Engineer: The site is a helical face of a PE domain-containing protein from Methylococcaceae, where methionines and small residues lie among charged side chains. How does a nanobody cover the greasy parts while satisfying the polar ones?

The target is: MNADPQQIVVLVDARTAAIEELDDSILMETAGVAMALDKLRESLDQVAAHLDNREFEKASHVGYQDVAHNFVFVQRTLAGLQTAVHQKEALISSIAEAAHAAYEDVAPHVERRMQSAVKKSGVPVTHDNLD

The starting nanobody is: EVQLVESGGGLVQPGRSLTLSCAASGFSIEDQLMGWYRQAPGKQRELVAAINDDFTWYADSVKGRFTISRDNAKNSIYLQMNSLRPEDTALYYCAIHDYTEVAPGTTRVDMYWGQGTQVTVSS

Backbone model:
Amino acid sequence: MNADPQQIVVLVDARTAAIEELDDSILMETAGVAMALDKLRESLDQVAAHLDNREFEKASHVGYQDVAHNFVFVQRTLAGLQTAVHQKEALISSIAEAAHAAYEDVAPHVERRMQSAVKKSGVPVTHDNLD
Amino acid sequence: EVQLVESGGGLVQPGRSLTLSCAASGFSIEDQLMGWYRQAPGKQRELVAAINDDFTWYADSVKGRFTISRDNAKNSIYLQMNSLRPEDTALYYCAIHDYTEVAPGTTRVDMYWGQGTQVTVSS
């Protein structure tokens, strides 16, 4: 397969832009998780206070209304964060695959050009001058 | 269709205040995770503040100066910006996350953005 370096650059640019949008999503989901955990802790503290005061009906009400609702919000924000992170990882892997494919297509050609340039200069091919 | 329309940007002097508004249509903002981002020229976009229900989050750079709030009756969120500084100069965007469960335990997250409103803090 012949990789066109210009098409690979366009592909990498497009996927980098998609990663930046996912980074924005990850920022908001991370803030959302922090807020959700704070709210859950607050409602759990309320349940504990009612239990300490033997206010069992109030504790049950907070449990079914506030704690359950806050737990759902935690689950939703964590699922969204996991999804965004997974999508980002997939895009990064896709860029790495494209870069590797491009390298394998052009590496023998670059190697011949480097060896030809070394012959003209009289400098032996070494690890230090192949980079 | 989901639409977010920002307003309230402008040119202000350092130390002054400005209120940004984001009106949503096509969905209810109730129980949704929403926020304000900003992007200065040549910089990456950053999350400034976020809100869900009565719970809020702020970036360290704006904590104590900015306040995010929500009005369910107007289906809108606001950003009150006090003690404005030149480094607050940016294009400010309202954003919302929309969640769709596509399979058990698998959630699709879409972001919707407003067009942005410019805030310029200059002498």

Analyst: Every structure and binding effect here is inferred by computation, not observed. Numbering runs sequentially along each chain and follows no antibody scheme.

Engineer: In the model, does L33N/M111R tighten or loosen the complex?

Analyst: It loosens it greatly. In the starting design, L33 in CDR1 lies against target M28, E29 and G32, and M111 in CDR3 against target D24 and S25. The variant has no reliable placement. Losing leucine's hydrophobic cover may be responsible, but the two mutations aren't separated.

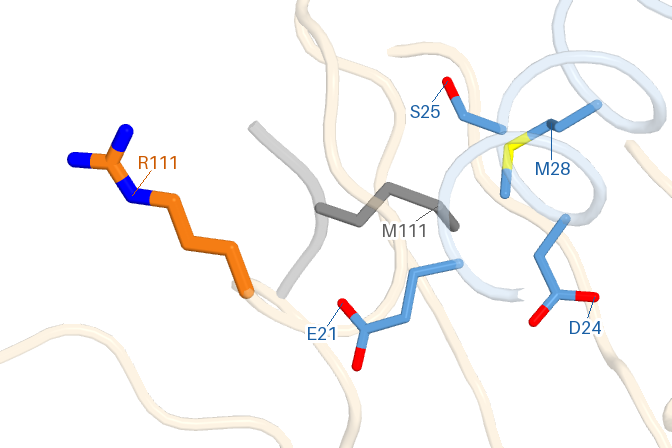
M111R is overlaid on the earlier pose, with the old side chain gray, the new one orange, and target E21, D24, S25 and M28 blue. Only one of the repeated predictions is pictured each time, with dashes for its possible hydrogen bonds; the text goes by what most predictions agree on, which may be fewer bonds.

Engineer: Would M111K alone be expected to raise or lower binding?

Analyst: Neither, most likely. Lysine hydrogen-bonds to target S25 but gives up packing with target D24, which binder R45 picks up. A positive charge seems tolerable here, though the starting design remains the current lead.

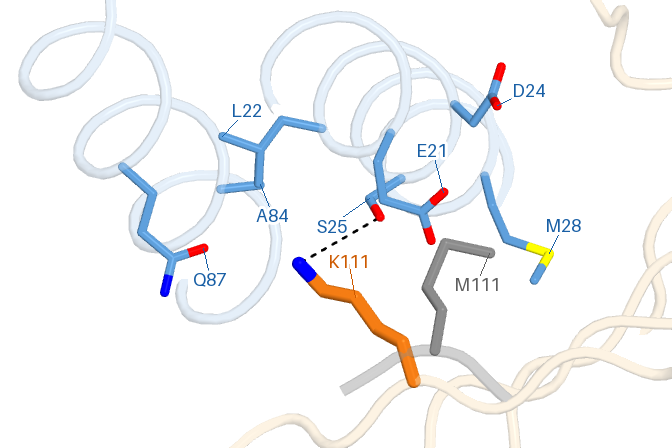
M111K is shown with nearby target residues, including D24 and S25.

Engineer: Does G35I/F55M hurt binding?

Analyst: No, predicted binding is essentially unchanged. Binder G35 in CDR1 only grazes target M28, and isoleucine finds no stable partner. In CDR2, position 55 trades target M35 and K39 for H69 and V72. The nanobody sits differently, so this is more than a local swap.

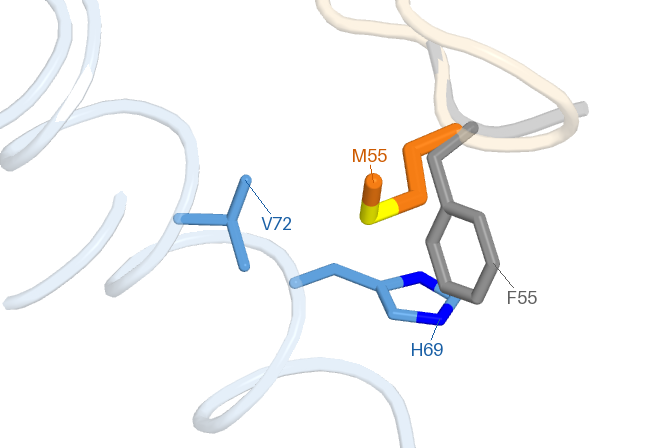
F55M is shown near target H69 and V72, with the old binder overlaid on the new pose.

Engineer: Does H97W tighten or loosen the modelled complex?

Analyst: Neither. Both rings at this CDR3 position rest on target S25, M28 and E29, with the hydrogen bond moving from E29 to S25. Binder T107 gains contact with target A79, while binder D31 and Y99 lose hydrogen bonds to target R76 and E29. The gains and losses may cancel.

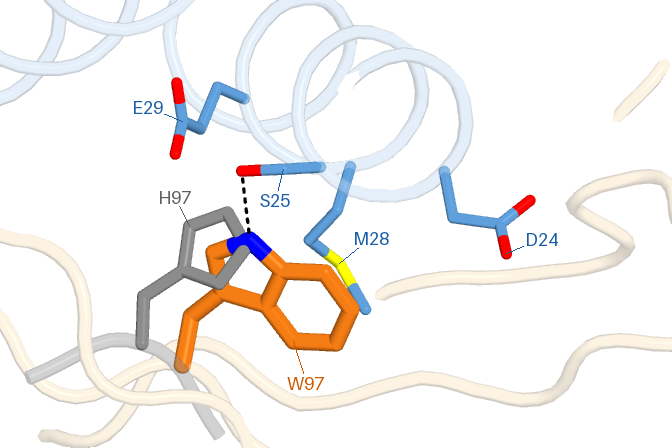
H97W is shown with target D24, S25, M28 and E29.

Engineer: Relative to the current lead, would N52F/W57Y raise or lower binding?

Analyst: It is expected to do neither. In CDR2, phenylalanine keeps asparagine's contact with target F73 and adds M35 and A36, while tyrosine covers target A31 and M35 as tryptophan does. Binder D54 gains a salt bridge to target K39, but binder L47 leaves target M28.

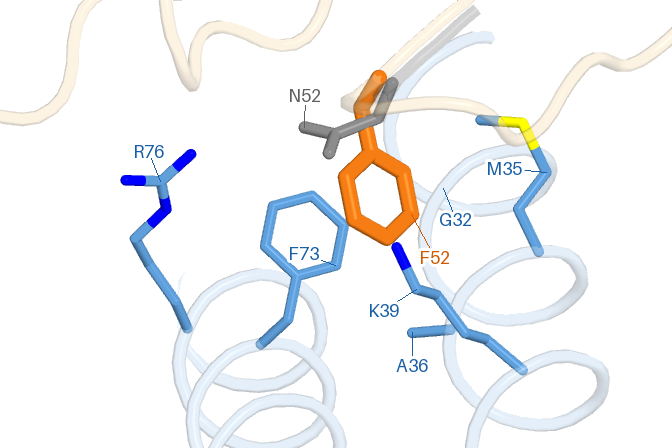
N52F is shown among target residues including M35, A36 and F73.

Engineer: Does L33V/I51V hurt binding?

Analyst: Yes, severely in the prediction, with no dependable bound arrangement. Each side chain loses one carbon. Binder I51 in CDR2 only brushes target M35, whereas binder L33 spans target M28, E29 and G32. Valine might fall short of that patch, or the change at 51 might unsettle its loop.

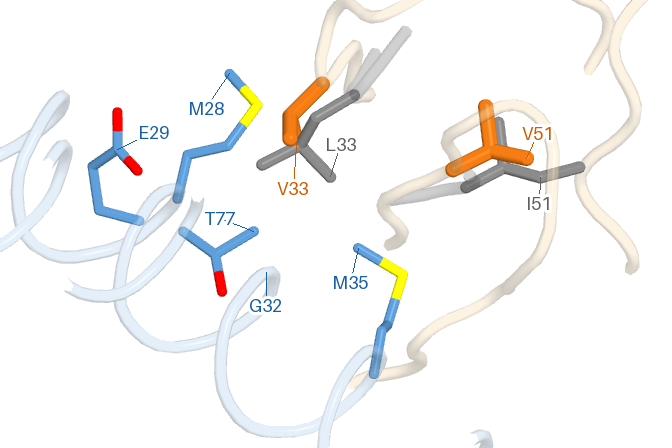
L33V/I51V is shown with target M28, E29, G32, M35 and T77.

Engineer: Is the complex tighter or looser with D31K/Y99R?

Analyst: The modelled binding is about the same. Binder position 31 in CDR1 loses its backbone hydrogen bond to target R76. In CDR3, Y99 hydrogen-bonds to target E29 and leans on E29 and R76; arginine replaces all that with a salt bridge to E29, which may compensate.

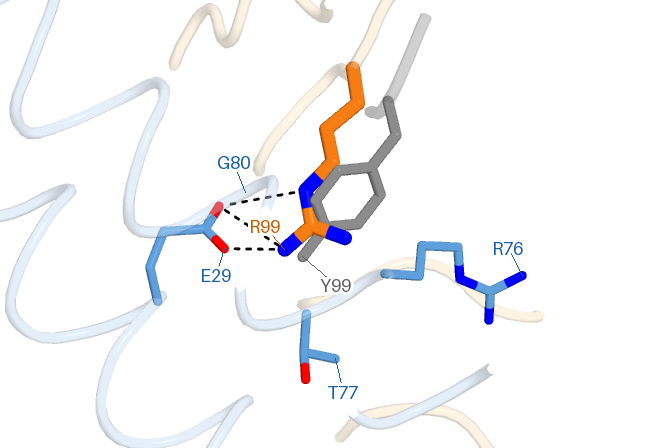
Y99R is shown with target E29, R76, T77 and G80.

Engineer: Would I51Y/Y99W be expected to raise or lower binding?

Analyst: Lower it, most likely. Tryptophan keeps the contacts with target E29 and R76 and adds T77, while binder position 51 still only skims target M35. The contacts don't explain the decline.

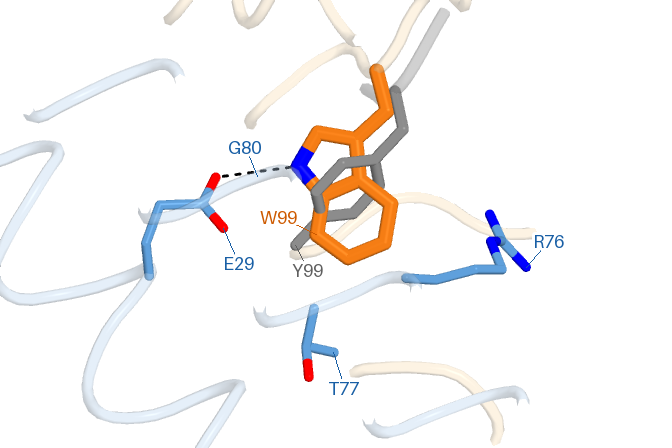
Y99W is shown with target E29, R76, T77 and G80.

Engineer: Does I51Q/W57I hurt binding?

Analyst: Yes, the predicted loss is large, and the model cannot place the nanobody with confidence. Binder W57 ordinarily covers target A31 and M35, and isoleucine may be a poor substitute for a broad ring. The polar glutamine at binder position 51 could also contribute.

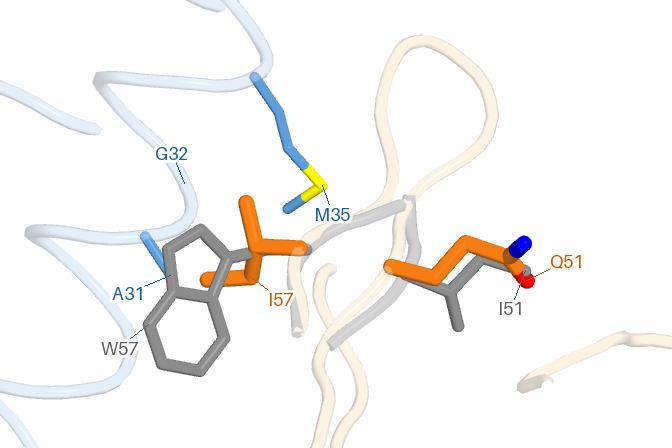
I51Q/W57I is overlaid on the earlier pose beside target A31, G32 and M35.

Engineer: In the model, does N52Y/T107Y tighten or loosen the complex?

Analyst: It tightens it, and this design becomes the current lead. Binder Y52 keeps target F73, adds M35 and K39, and hydrogen-bonds to H69. In CDR3, Y107 retains the backbone hydrogen bond to target T83 and adds packing against R76 and A79. Both rings plausibly bury more surface, though neither can take the credit alone.

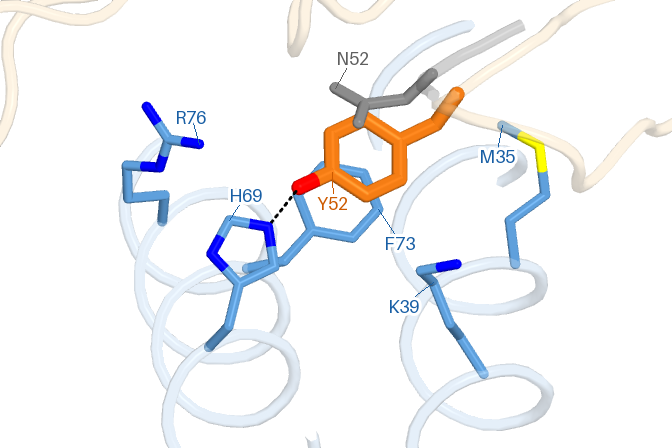
N52Y is shown with target M35, K39, H69, F73 and R76.

Engineer: Against that lead, would Y99S raise or lower binding?

Analyst: Neither, by the prediction, so Y99 stays. Serine gives up the ring's packing and the hydrogen bond to target E29, but its backbone bonds to target R76. Binder Y52 also loses its bond to target H69. The ring at 99 appears dispensable.

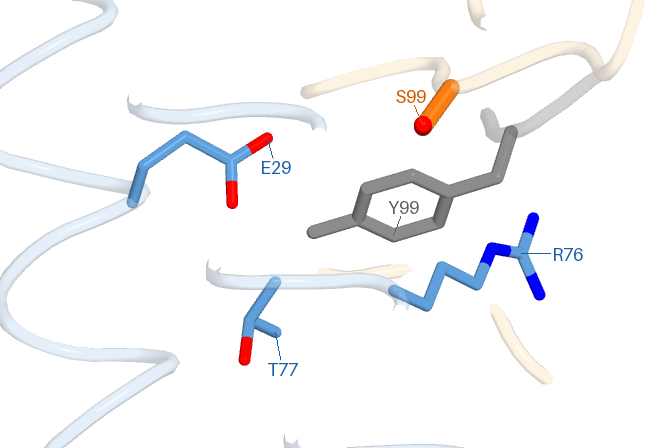
Y99S is shown with target E29, R76 and T77.

Engineer: Does F55S/T56I hurt binding?

Analyst: No, it is predicted to help, and both mutations join the current lead. Before the change, binder F55 touches target M35, D38, K39 and E42; serine keeps only M35 and K39. Binder position 56 hardly reaches target M35 either way.

Nearby, binder Y52 moves its hydrogen bond from target H69 to R76, and binder D53 bonds to H69 instead. Removing a bulky ring from charged surroundings may let CDR2 settle better, though isoleucine could also shape the loop.

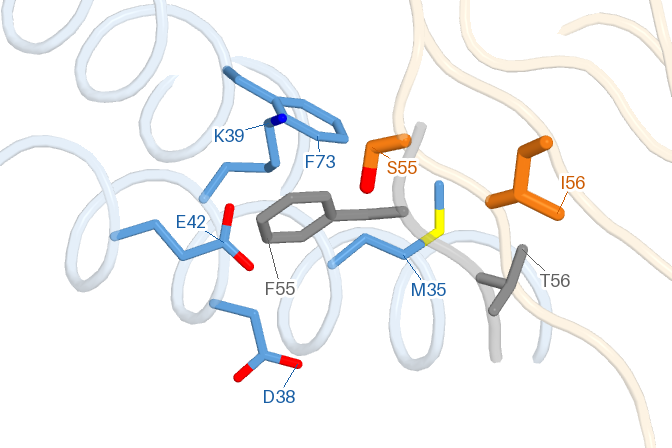
F55S/T56I is shown with target M35, D38, K39, E42 and F73.

Engineer: Does D53S tighten or loosen the modelled complex?

Analyst: It loosens it. Binder D53 hydrogen-bonds to target H69, which the shorter, neutral serine scarcely reaches. Binder L33 and M111 also lose contact with target G32 and G80, respectively. As a single mutation, this suggests that aspartate's reach or charge matters.

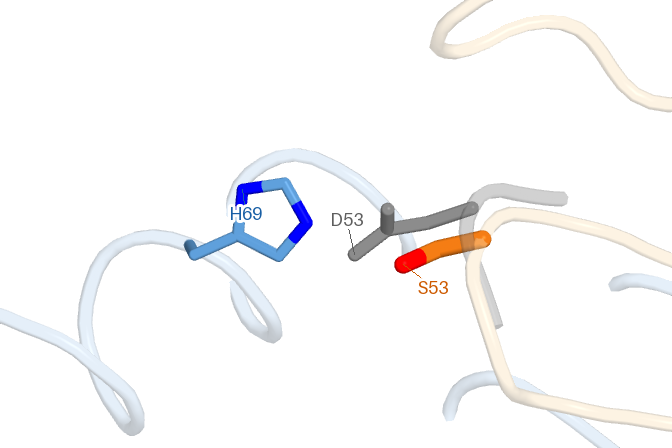
D53S is shown with target H69.

Engineer: Would L33K/Y52W be expected to raise or lower binding?

Analyst: Lower it, most likely. Lysine keeps target M28, forms a salt bridge with E29 and hydrogen-bonds to T77, but no longer covers G32. Tryptophan spreads over target G32, M35, F73 and T77 without tyrosine's bond to R76. The bonds from binder D31 to target R76 and binder D53 to target H69 also disappear. The new contacts may not repay those losses and the cost of partly burying a charge.

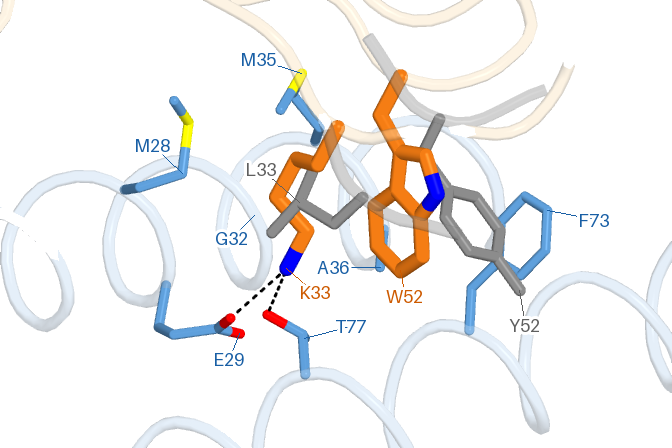
L33K/Y52W is shown among target residues including M28, E29, G32, F73 and T77.

Engineer: Does M111Y hurt binding?

Analyst: No, it improves computed binding and is carried forward. In the preceding lead, binder M111 touches target S25, G80 and A84. Tyrosine fits against target L22, S25, T83 and A84 and hydrogen-bonds to the backbone of G80 and A84. A rigid ring with a polar tip seems to bridge these helical stretches better than a flexible chain, although lysine appears only in an earlier background.

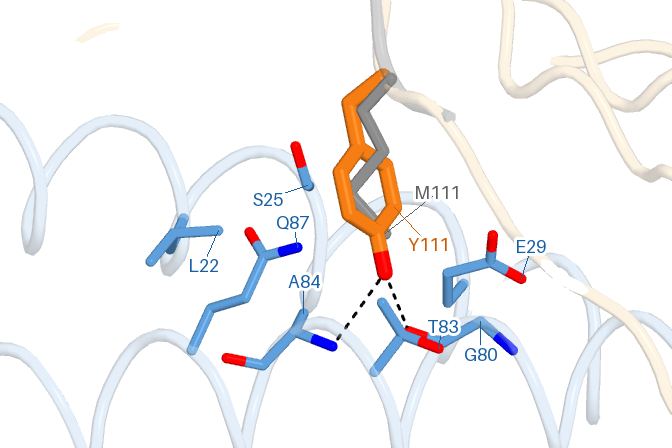
M111Y is shown among target residues including L22, S25, G80, T83 and A84.

Engineer: Which design ranks highest overall?

Analyst: The one carrying N52Y/F55S/T56I/T107Y/M111Y. It is predicted to bind far better than the start, with a confidently modelled interface.

Its sequence is: EVQLVESGGGLVQPGRSLTLSCAASGFSIEDQLMGWYRQAPGKQRELVAAIYDDSIWYADSVKGRFTISRDNAKNSIYLQMNSLRPEDTALYYCAIHDYTEVAPGTYRVDYYWGQGTQVTVSS

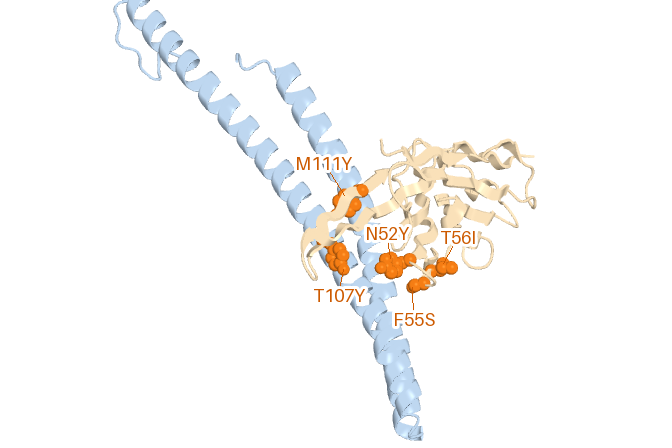
The whole final complex is shown with the target pale blue, the binder pale orange, and side chains that differ from the start as orange spheres.

Engineer: So what does this target want from a binder?

Analyst: The predictions favor hydrophobic cover over target M28 through M35, supplied by binder L33 and an aromatic ring at 57. Around that, they favor tyrosines at binder positions 52, 107 and 111, aspartate at 53 facing target H69, and a small serine at 55 paired with isoleucine at 56. Single mutations support only Y111 and D53 among these. Framework Y37 and R45 engage target D24 but are never varied, while binder positions 97 and 99 tolerate substitution without gain.

The predictions argue against replacing binder L33 or I51, or removing the ring at 57: every such design fares worse, although always with a second mutation present. Extra contacts or a new salt bridge don't guarantee better modelled binding, so the favored additions are those that leave the hydrophobic center covered and its polar neighbors paired.